Substitutions in a minibinder against a Brachybacterium nucleotidyltransferase family protein

The site on this Brachybacterium nucleotidyltransferase family protein poses a mixed chemical problem: a helix displays aromatic and aliphatic side chains beside a strand and loops bearing acidic ones. A binder must cover the nonpolar surface while accommodating the charges at its edge. All structures and outcomes here are computed predictions, and none rests on a binding measurement.

Target sequence: MDAEVVTHQPTVTLQDVRAAAPRIRSVVKKHRGTGRVLVFGSVARGTTSRASDVDLLVEFESAASYFDLIAAQLELSDELGVPVDVMSLGARGRAADHARAQAVALT

Starting binder, 66 residues: PERMLRNFLAYMREQLEKRRVSPERSREALRELEREYYRLKAQARSDRELFDLMVDAFYRVLARAQ

This is the structural model for those sequences.
């Protein structure tokens, strides 16, 4: 069995994101997040490519504003070195419903 | 970059809707905020500075739209 598949074309995996869970939660809590985070999108499905974003559902405290979401997204992208999209776990609408239905826990 | 602009525009749209700003004035405010983004992006020395400047721009645009 070949344990090495594609080491020279980095692709962000769910395992990579989960290994970063303490850092992710720390940033999220800094920006009025509760600490509850889910992963969705291509990373959660295992269909990522080199250019794929990391998509996170984040639960925010009631006192949070959309500015907290934007700041968290910016800092997470810097911390992880890849593009990160943040969606509020409590968001309304079909896109949010779809994201929650496919999401998996960060840990 | 583009993600920051997208999120600021989404938030502005939400705030304009809550304040019942007309569709015409809302479109103008969103265009103004987008113009501010590109102007400030050319000026800012970092994404953090751009974010801080955009928060200020957001409130100026919102106040003017009301």
């Amino acid at each position: 069995m070949d344990a090495e598949v594609v080491t020279h074309q980095p692709t962000v995996t769910l395992q990579d994101v989960r290994a970063a869970a303490p850092r992710i939660r720390s940033v999220v809590k800094k920006h009025r997040g509760t600490g509850r985070v889910l992963v969705f999108g291509s990373v959660a499905r295992g269909t990522t490519s080199r250019a794929s974003d990391v998509d996170l559902l984040v639960e925010f405290e009631s006192a949070a504003s959309y500015f907290d979401l934007i700041a968290a997204q910016l800092e997470l992208s810097d911390e992880l070195g890849v593009p990160v999209d943040v969606m509020s776990l409590g968001a309304r609408g079909r896109a949010a419903d779809h994201a929650r239905a496919q999401a998996v826990a960060l840990t | 970059p583009e993600r920051m602009l997208r999120n600021f525009l989404a938030y502005m749209r939400e705030q304009l809707e809550k304040r019942r700003v007309s569709p015409e004035r809302s479109r103008e405010a969103l265009r103004e905020l987008e113009r501010e983004y590109y102007r400030l992006k050319a000026q800012a020395r970092s994404d953090r500075e751009l974010f801080d400047l955009m928060v200020d721009a957001f409130y100026r645009v919102l106040a003017r739209a009301q």

Initially, binder Phe8, Tyr11, Phe51, Val55, Phe58 and Tyr59 gather around target Phe67, while binder Arg3 and Arg6 form salt bridges with target Asp53 and Asp85, respectively. Each candidate is built on and compared with the template, the best design so far, and only an improvement replaces it. Substitutions always refer to the binder.

With F58Y, the binder is predicted to bind far more weakly than the template. Phe58, in binder helix 3, rests against target Phe67, and the candidate has no reliable placement on the target. The added hydroxyl may be hard to accommodate among its present neighbours.

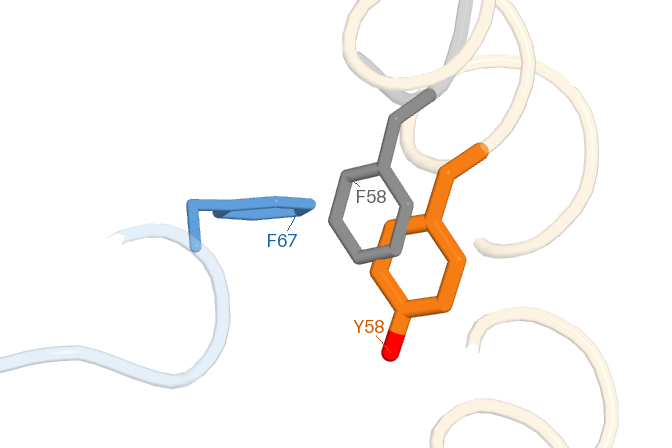
F58Y beside target Phe67, with the old side chain gray, the new one orange and target residues blue. Here and below, any dashes link polar atoms that lie close in one sampled model; a bond that most other predictions lack is treated as absent in the text.

For F8T, D47E and Y59F together, the computed outcome is strongly negative. No dependable complex emerges. In the template, binder Phe8 covers target Phe67 and Ile70, Asp47 meets target Leu74, and Tyr59 meets Phe67. Replacing a ring with small, polar threonine is a plausible cause, but it is not tested alone.

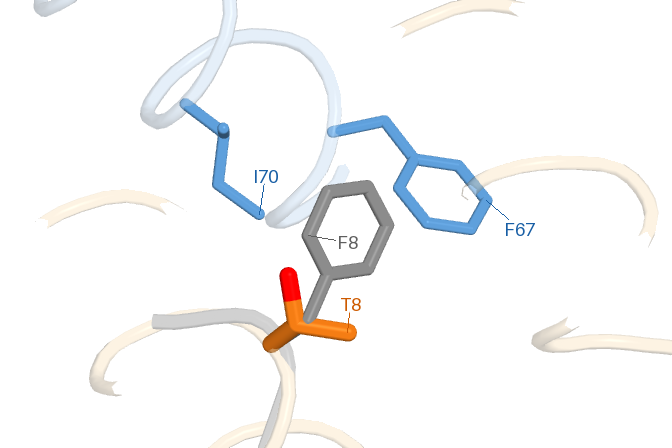
F8T with target Phe67 and Ile70, the candidate overlaid on the template's pose.

The predicted result of E2D, Q15E, R31E and Y59F is a large loss. Again the binding mode is uncertain. Only position 59 had a steady target contact, with Phe67, so either the missing hydroxyl or the added negative charge elsewhere could be responsible.

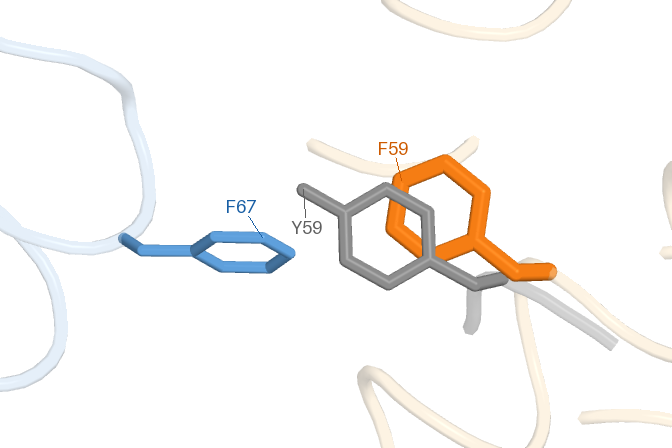
Y59F near target Phe67, the candidate overlaid on the template's pose.

After Y11G and F58Y, predicted binding is stronger, and both are carried forward. Tyr11 in binder helix 1 lay against target Tyr66 and Phe67, whereas glycine only grazes Tyr66. Binder Tyr58 now sits against Phe67. Binder Asn7 gains target Leu69 but loses its hydrogen bond to Gln73, Phe51 gains target Leu74, and Asp47 no longer lies close to the like-charged target Asp78. Since F58Y alone fared badly, removing Tyr11 appears to make room for Tyr58.

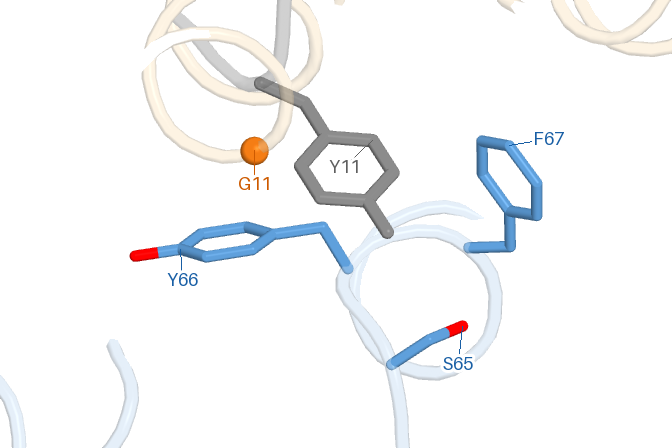
Y11G with target Ser65, Tyr66 and Phe67.

The A10L candidate is expected to bind more strongly and becomes the template. Alanine and leucine at this helix 1 position both contact target Tyr66, but the larger leucine probably buries more of the aromatic ring.

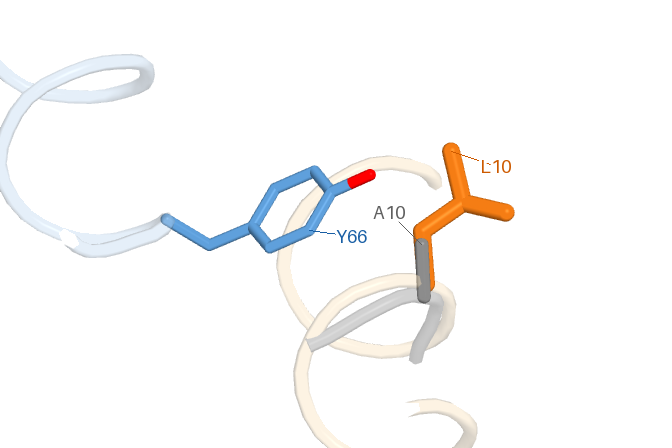
A10L beside target Tyr66.

Computed against the template, R19N leaves binding essentially flat. Neither side chain at this helix 1 position makes a lasting target contact, and Arg19 is retained.

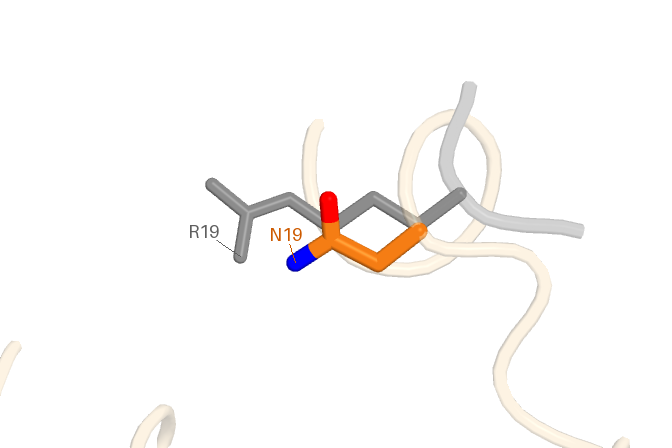
R19N, with no target residue near enough to draw.

For F51G with Y58M, the predicted outcome is a large loss. The model finds no convincing pose. Binder Phe51 had spanned target Phe67, Ile70, Ala71 and Leu74, and Tyr58 had adjoined Phe67. Removing both rings presumably hollows out the nonpolar interface, and glycine may also destabilize helix 3.

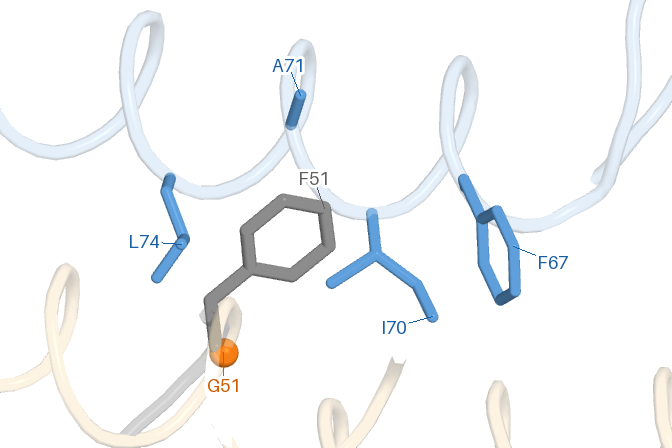
F51G with target Phe67, Ile70, Ala71 and Leu74, the candidate overlaid on the template's pose.

Modelled binding after D47G is weaker. Asp47 in binder helix 3 leans on target Leu74, which glycine scarcely reaches. Even a charged side chain seems to provide useful cover here.

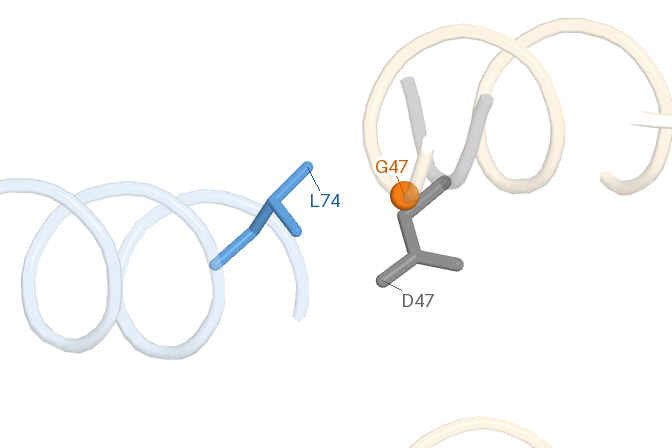
D47G beside target Leu74.

With R48H, the binder is predicted to bind more weakly. Arg48 in helix 3 has no persistent target contact, while histidine touches target Leu74 and hydrogen-bonds to Asp78. These new contacts do not explain the decline, though losing a positive charge near an acidic surface might.

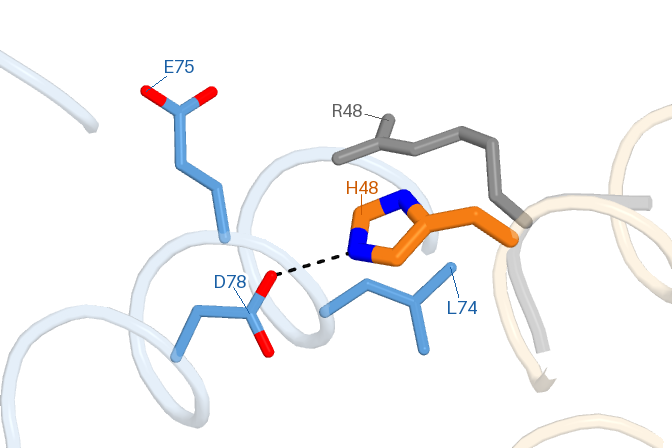
R48H with target Leu74, Glu75 and Asp78.

The combination R3N, M4W, G11M and V55I has a negative computed effect on binding. The pose shifts. Binder Asn3 gives up arginine's contacts with target Asp53, Gln73 and Asp85 and only brushes Tyr66, and position 4 moves from target Leu74 to Ile70. Binder Met11 reaches Tyr66 and Phe67, and Ile55 stays on Phe67. Binder Arg48 gains a salt bridge to target Asp78, but Arg6 loses its bridge to Asp85 and Leu10 leaves Tyr66. Added bulk in helix 1 may force the rearrangement.

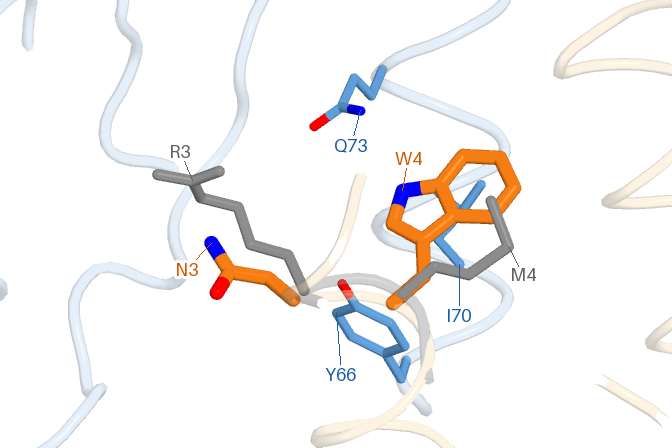
R3N and M4W with target Tyr66, Ile70 and Gln73, the old binder overlaid on the new pose.

The predicted outcome for R3N, N7W and V55M is a large loss. No stable docking is identified. In the template, binder Asn7 fits against target Leu69 and Ile70 and again hydrogen-bonds to Gln73. Tryptophan may be too large for that space, although Arg3's salt bridge is also removed and position 55 changes beside target Phe67.

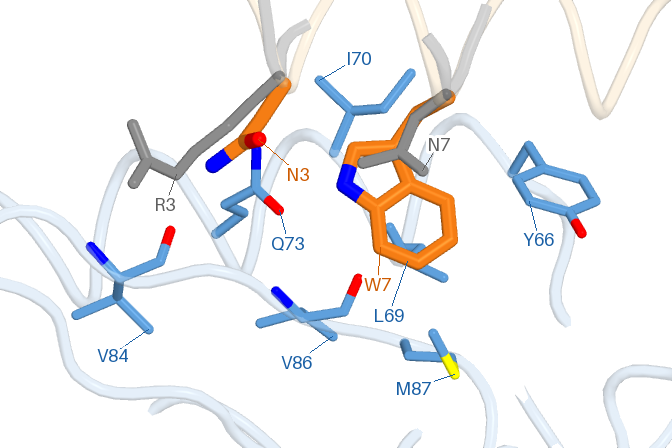
N7W and R3N near target Leu69, Ile70, Gln73 and Val84, the candidate overlaid on the template's pose.

After Y58I, expected binding is far weaker. Isoleucine still touches target Phe67, but binder Phe51 and Val55 lose that ring and Arg3 loses target Gln73. New contacts from binder Glu14 to the target Tyr66 backbone and from Gln15 to Phe67 do not compensate. A flat aromatic side chain at 58 may hold the surrounding cluster together better than a branched one.

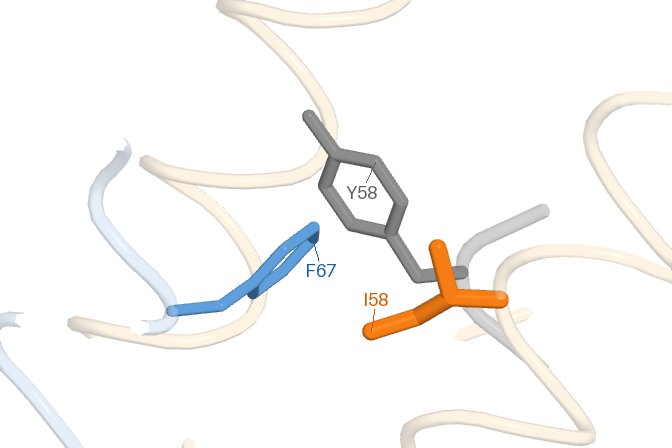
Y58I beside target Phe67.

With R6N, N7Y and V55M, the binder is predicted to bind far more weakly. Position 6 loses its salt bridge to target Asp85, although binder Arg3 acquires one. Binder Tyr7 contacts target Tyr66, Leu69 and Ile70 and trades the Gln73 hydrogen bond for one to the Val86 backbone, while Met55 remains on Phe67. The extra contacts apparently cannot replace the original polar pairings.

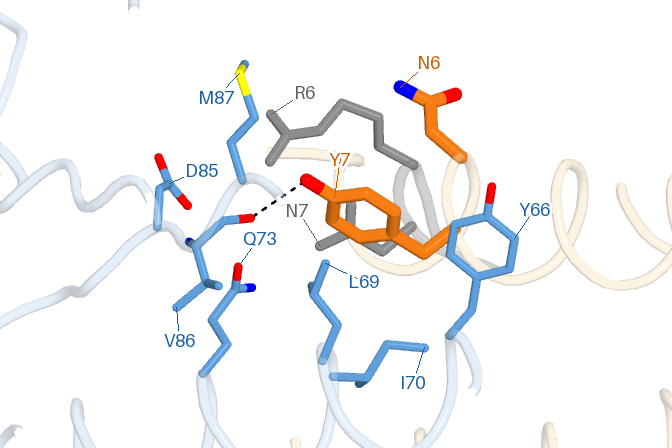
N7Y and R6N near target Tyr66, Leu69, Ile70, Gln73, Asp85 and Val86.

For R6K, F8L, R48S and V55I, the computed outcome is negative. Binder Leu8 keeps target Phe67 and Ile70, Ile55 keeps Phe67, and Ser48 makes no steady contact. Lysine preserves the charge at position 6 but not the bridge to target Asp85, suggesting that arginine's reach and geometry matter, though the substitutions are not separated.

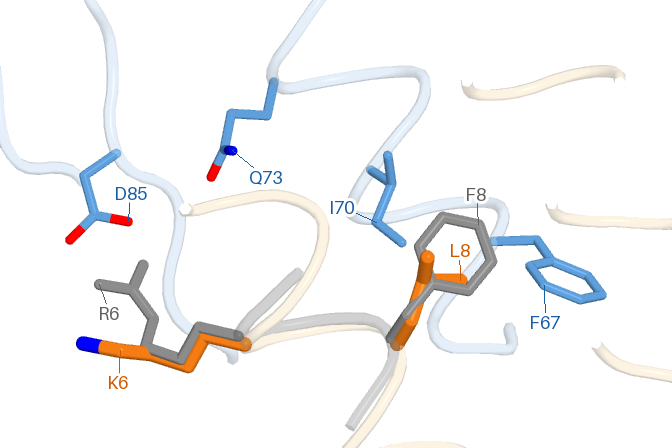
F8L and R6K with target Phe67, Ile70, Gln73 and Asp85.

The predicted result of E2D, V55I and Y59N is a gain, and all three enter the template. Position 2, in a binder loop, stays clear of the target. Binder Ile55 offers target Phe67 a slightly larger nonpolar group, while Asn59 largely withdraws from that ring. This may ease crowding, but Ile55 also appeared in poorer candidates and cannot be credited alone.

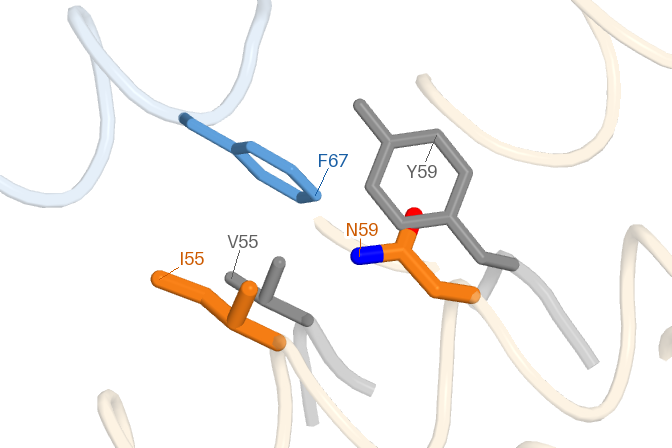
V55I and Y59N beside target Phe67.

After R3I, G11V, R48F and I55V, modelled binding is far weaker. The complex is not reliably placed. Isoleucine cannot reproduce binder Arg3's salt bridge to target Asp53, valine refills the space near Tyr66, and position 55 shrinks beside Phe67. Position 48 also loses its charge, so the cause remains unresolved.

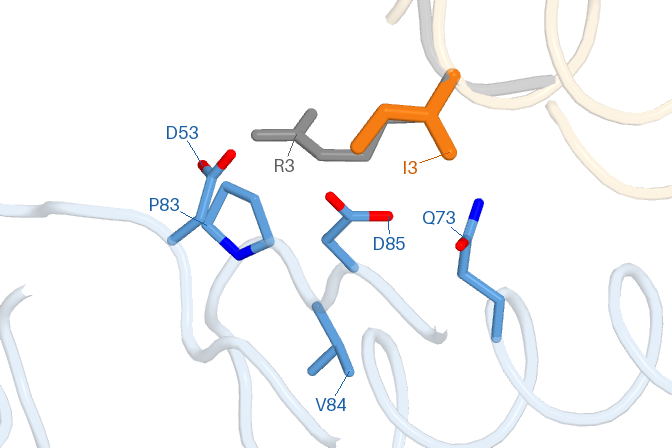
R3I near target Asp53, Gln73, Pro83, Val84 and Asp85, the candidate overlaid on the template's pose.

With R6H, N7Q and N59H, the binder is expected to bind far more weakly. No credible pose results. Short, mostly neutral histidine is a poor replacement for Arg6 opposite target Asp85, and glutamine may overshoot Asn7's hydrogen bond to target Gln73. His59 also returns a ring to the edge of target Phe67.

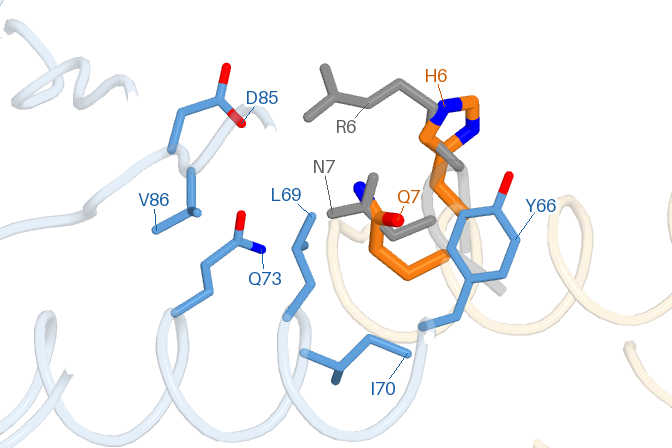
N7Q and R6H near target Leu69, Ile70, Gln73 and Asp85, the candidate overlaid on the template's pose.

For R3F, L9R, K18A and D56P, the computed outcome is positive, and the set is carried forward. Binder Arg3 had contacted target Asp53, Gln73 and Asp85; Phe3 forgoes the Asp53 salt bridge and lies along Pro83, Val84 and Asp85. A broad ring plausibly suits this loop and strand surface. The other three positions make no regular target contact but could contribute through the binder's fold or charge.

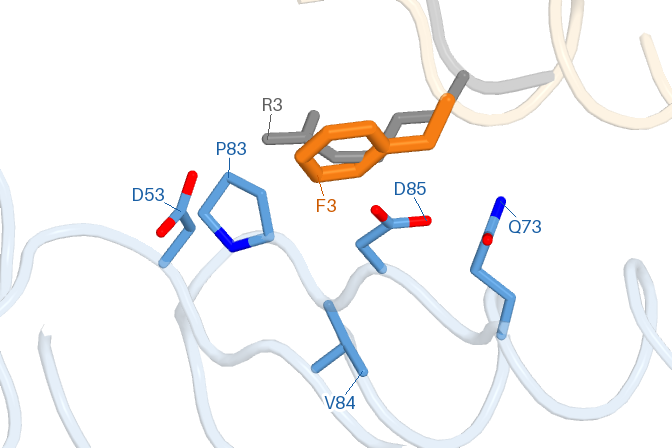
R3F with target Asp53, Gln73, Pro83, Val84 and Asp85.

The predicted outcome for R6W, F8L, D47E and N59F is a large loss. Binder Trp6 exchanges the bridge to target Asp85 for contact with Met87. Binder Leu8 and Glu47 keep their predecessors' partners, and Phe59 meets target Phe67. Binder Phe3, Met4 and Asn7 lose target Val84, Leu74 and the Gln73 hydrogen bond, respectively. Helix 1 seems to be unseated, despite a new bridge from binder Glu17 to target Arg92.

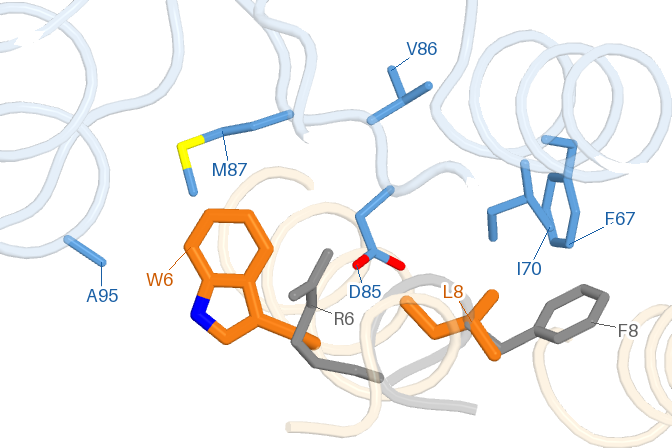
F8L and R6W near target Phe67, Ile70, Asp85 and Met87.

The best design overall carries E2D, R3F, L9R, A10L, Y11G, K18A, V55I, D56P, F58Y and Y59N. It is predicted to bind far better than the starting binder, with a confidently modelled interface.

Final binder: PDFMLRNFRLGMREQLEARRVSPERSREALRELEREYYRLKAQARSDRELFDLMIPAYNRVLARAQ

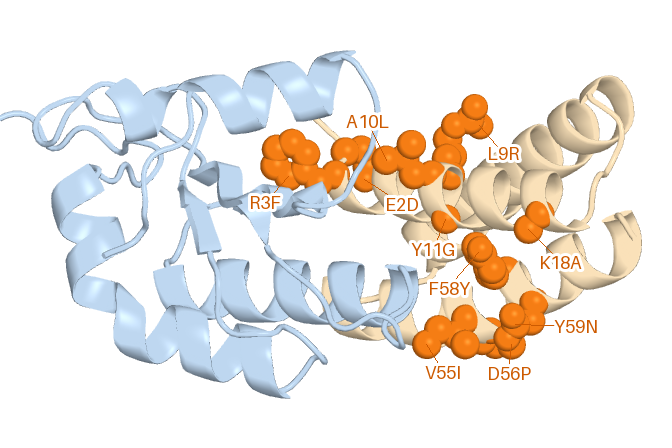
The whole final complex, with the target pale blue, the binder pale orange and side chains that differ from the start as orange spheres.

The predictions favor a nonpolar cluster around target Phe67 and Ile70, built from binder Phe8, Phe51, Ile55 and an aromatic residue at 58, where tyrosine is favored with glycine at 11. At the margins they favor binder Leu10 on target Tyr66, Met4 and Asp47 on target Leu74, and Phe3 along target Pro83 to Asp85. The preferred polar anchors are binder Arg6 to target Asp85 and Asn7 to target Gln73; every candidate altering either fares worse, though always with other substitutions present. The predictions argue against stripping the side chains at 47 or 51, replacing the ring at 58 or Arg48, and, more tentatively, adding bulk at 7 or 11. Additional contacts alone are a poor guide to predicted binding at this site.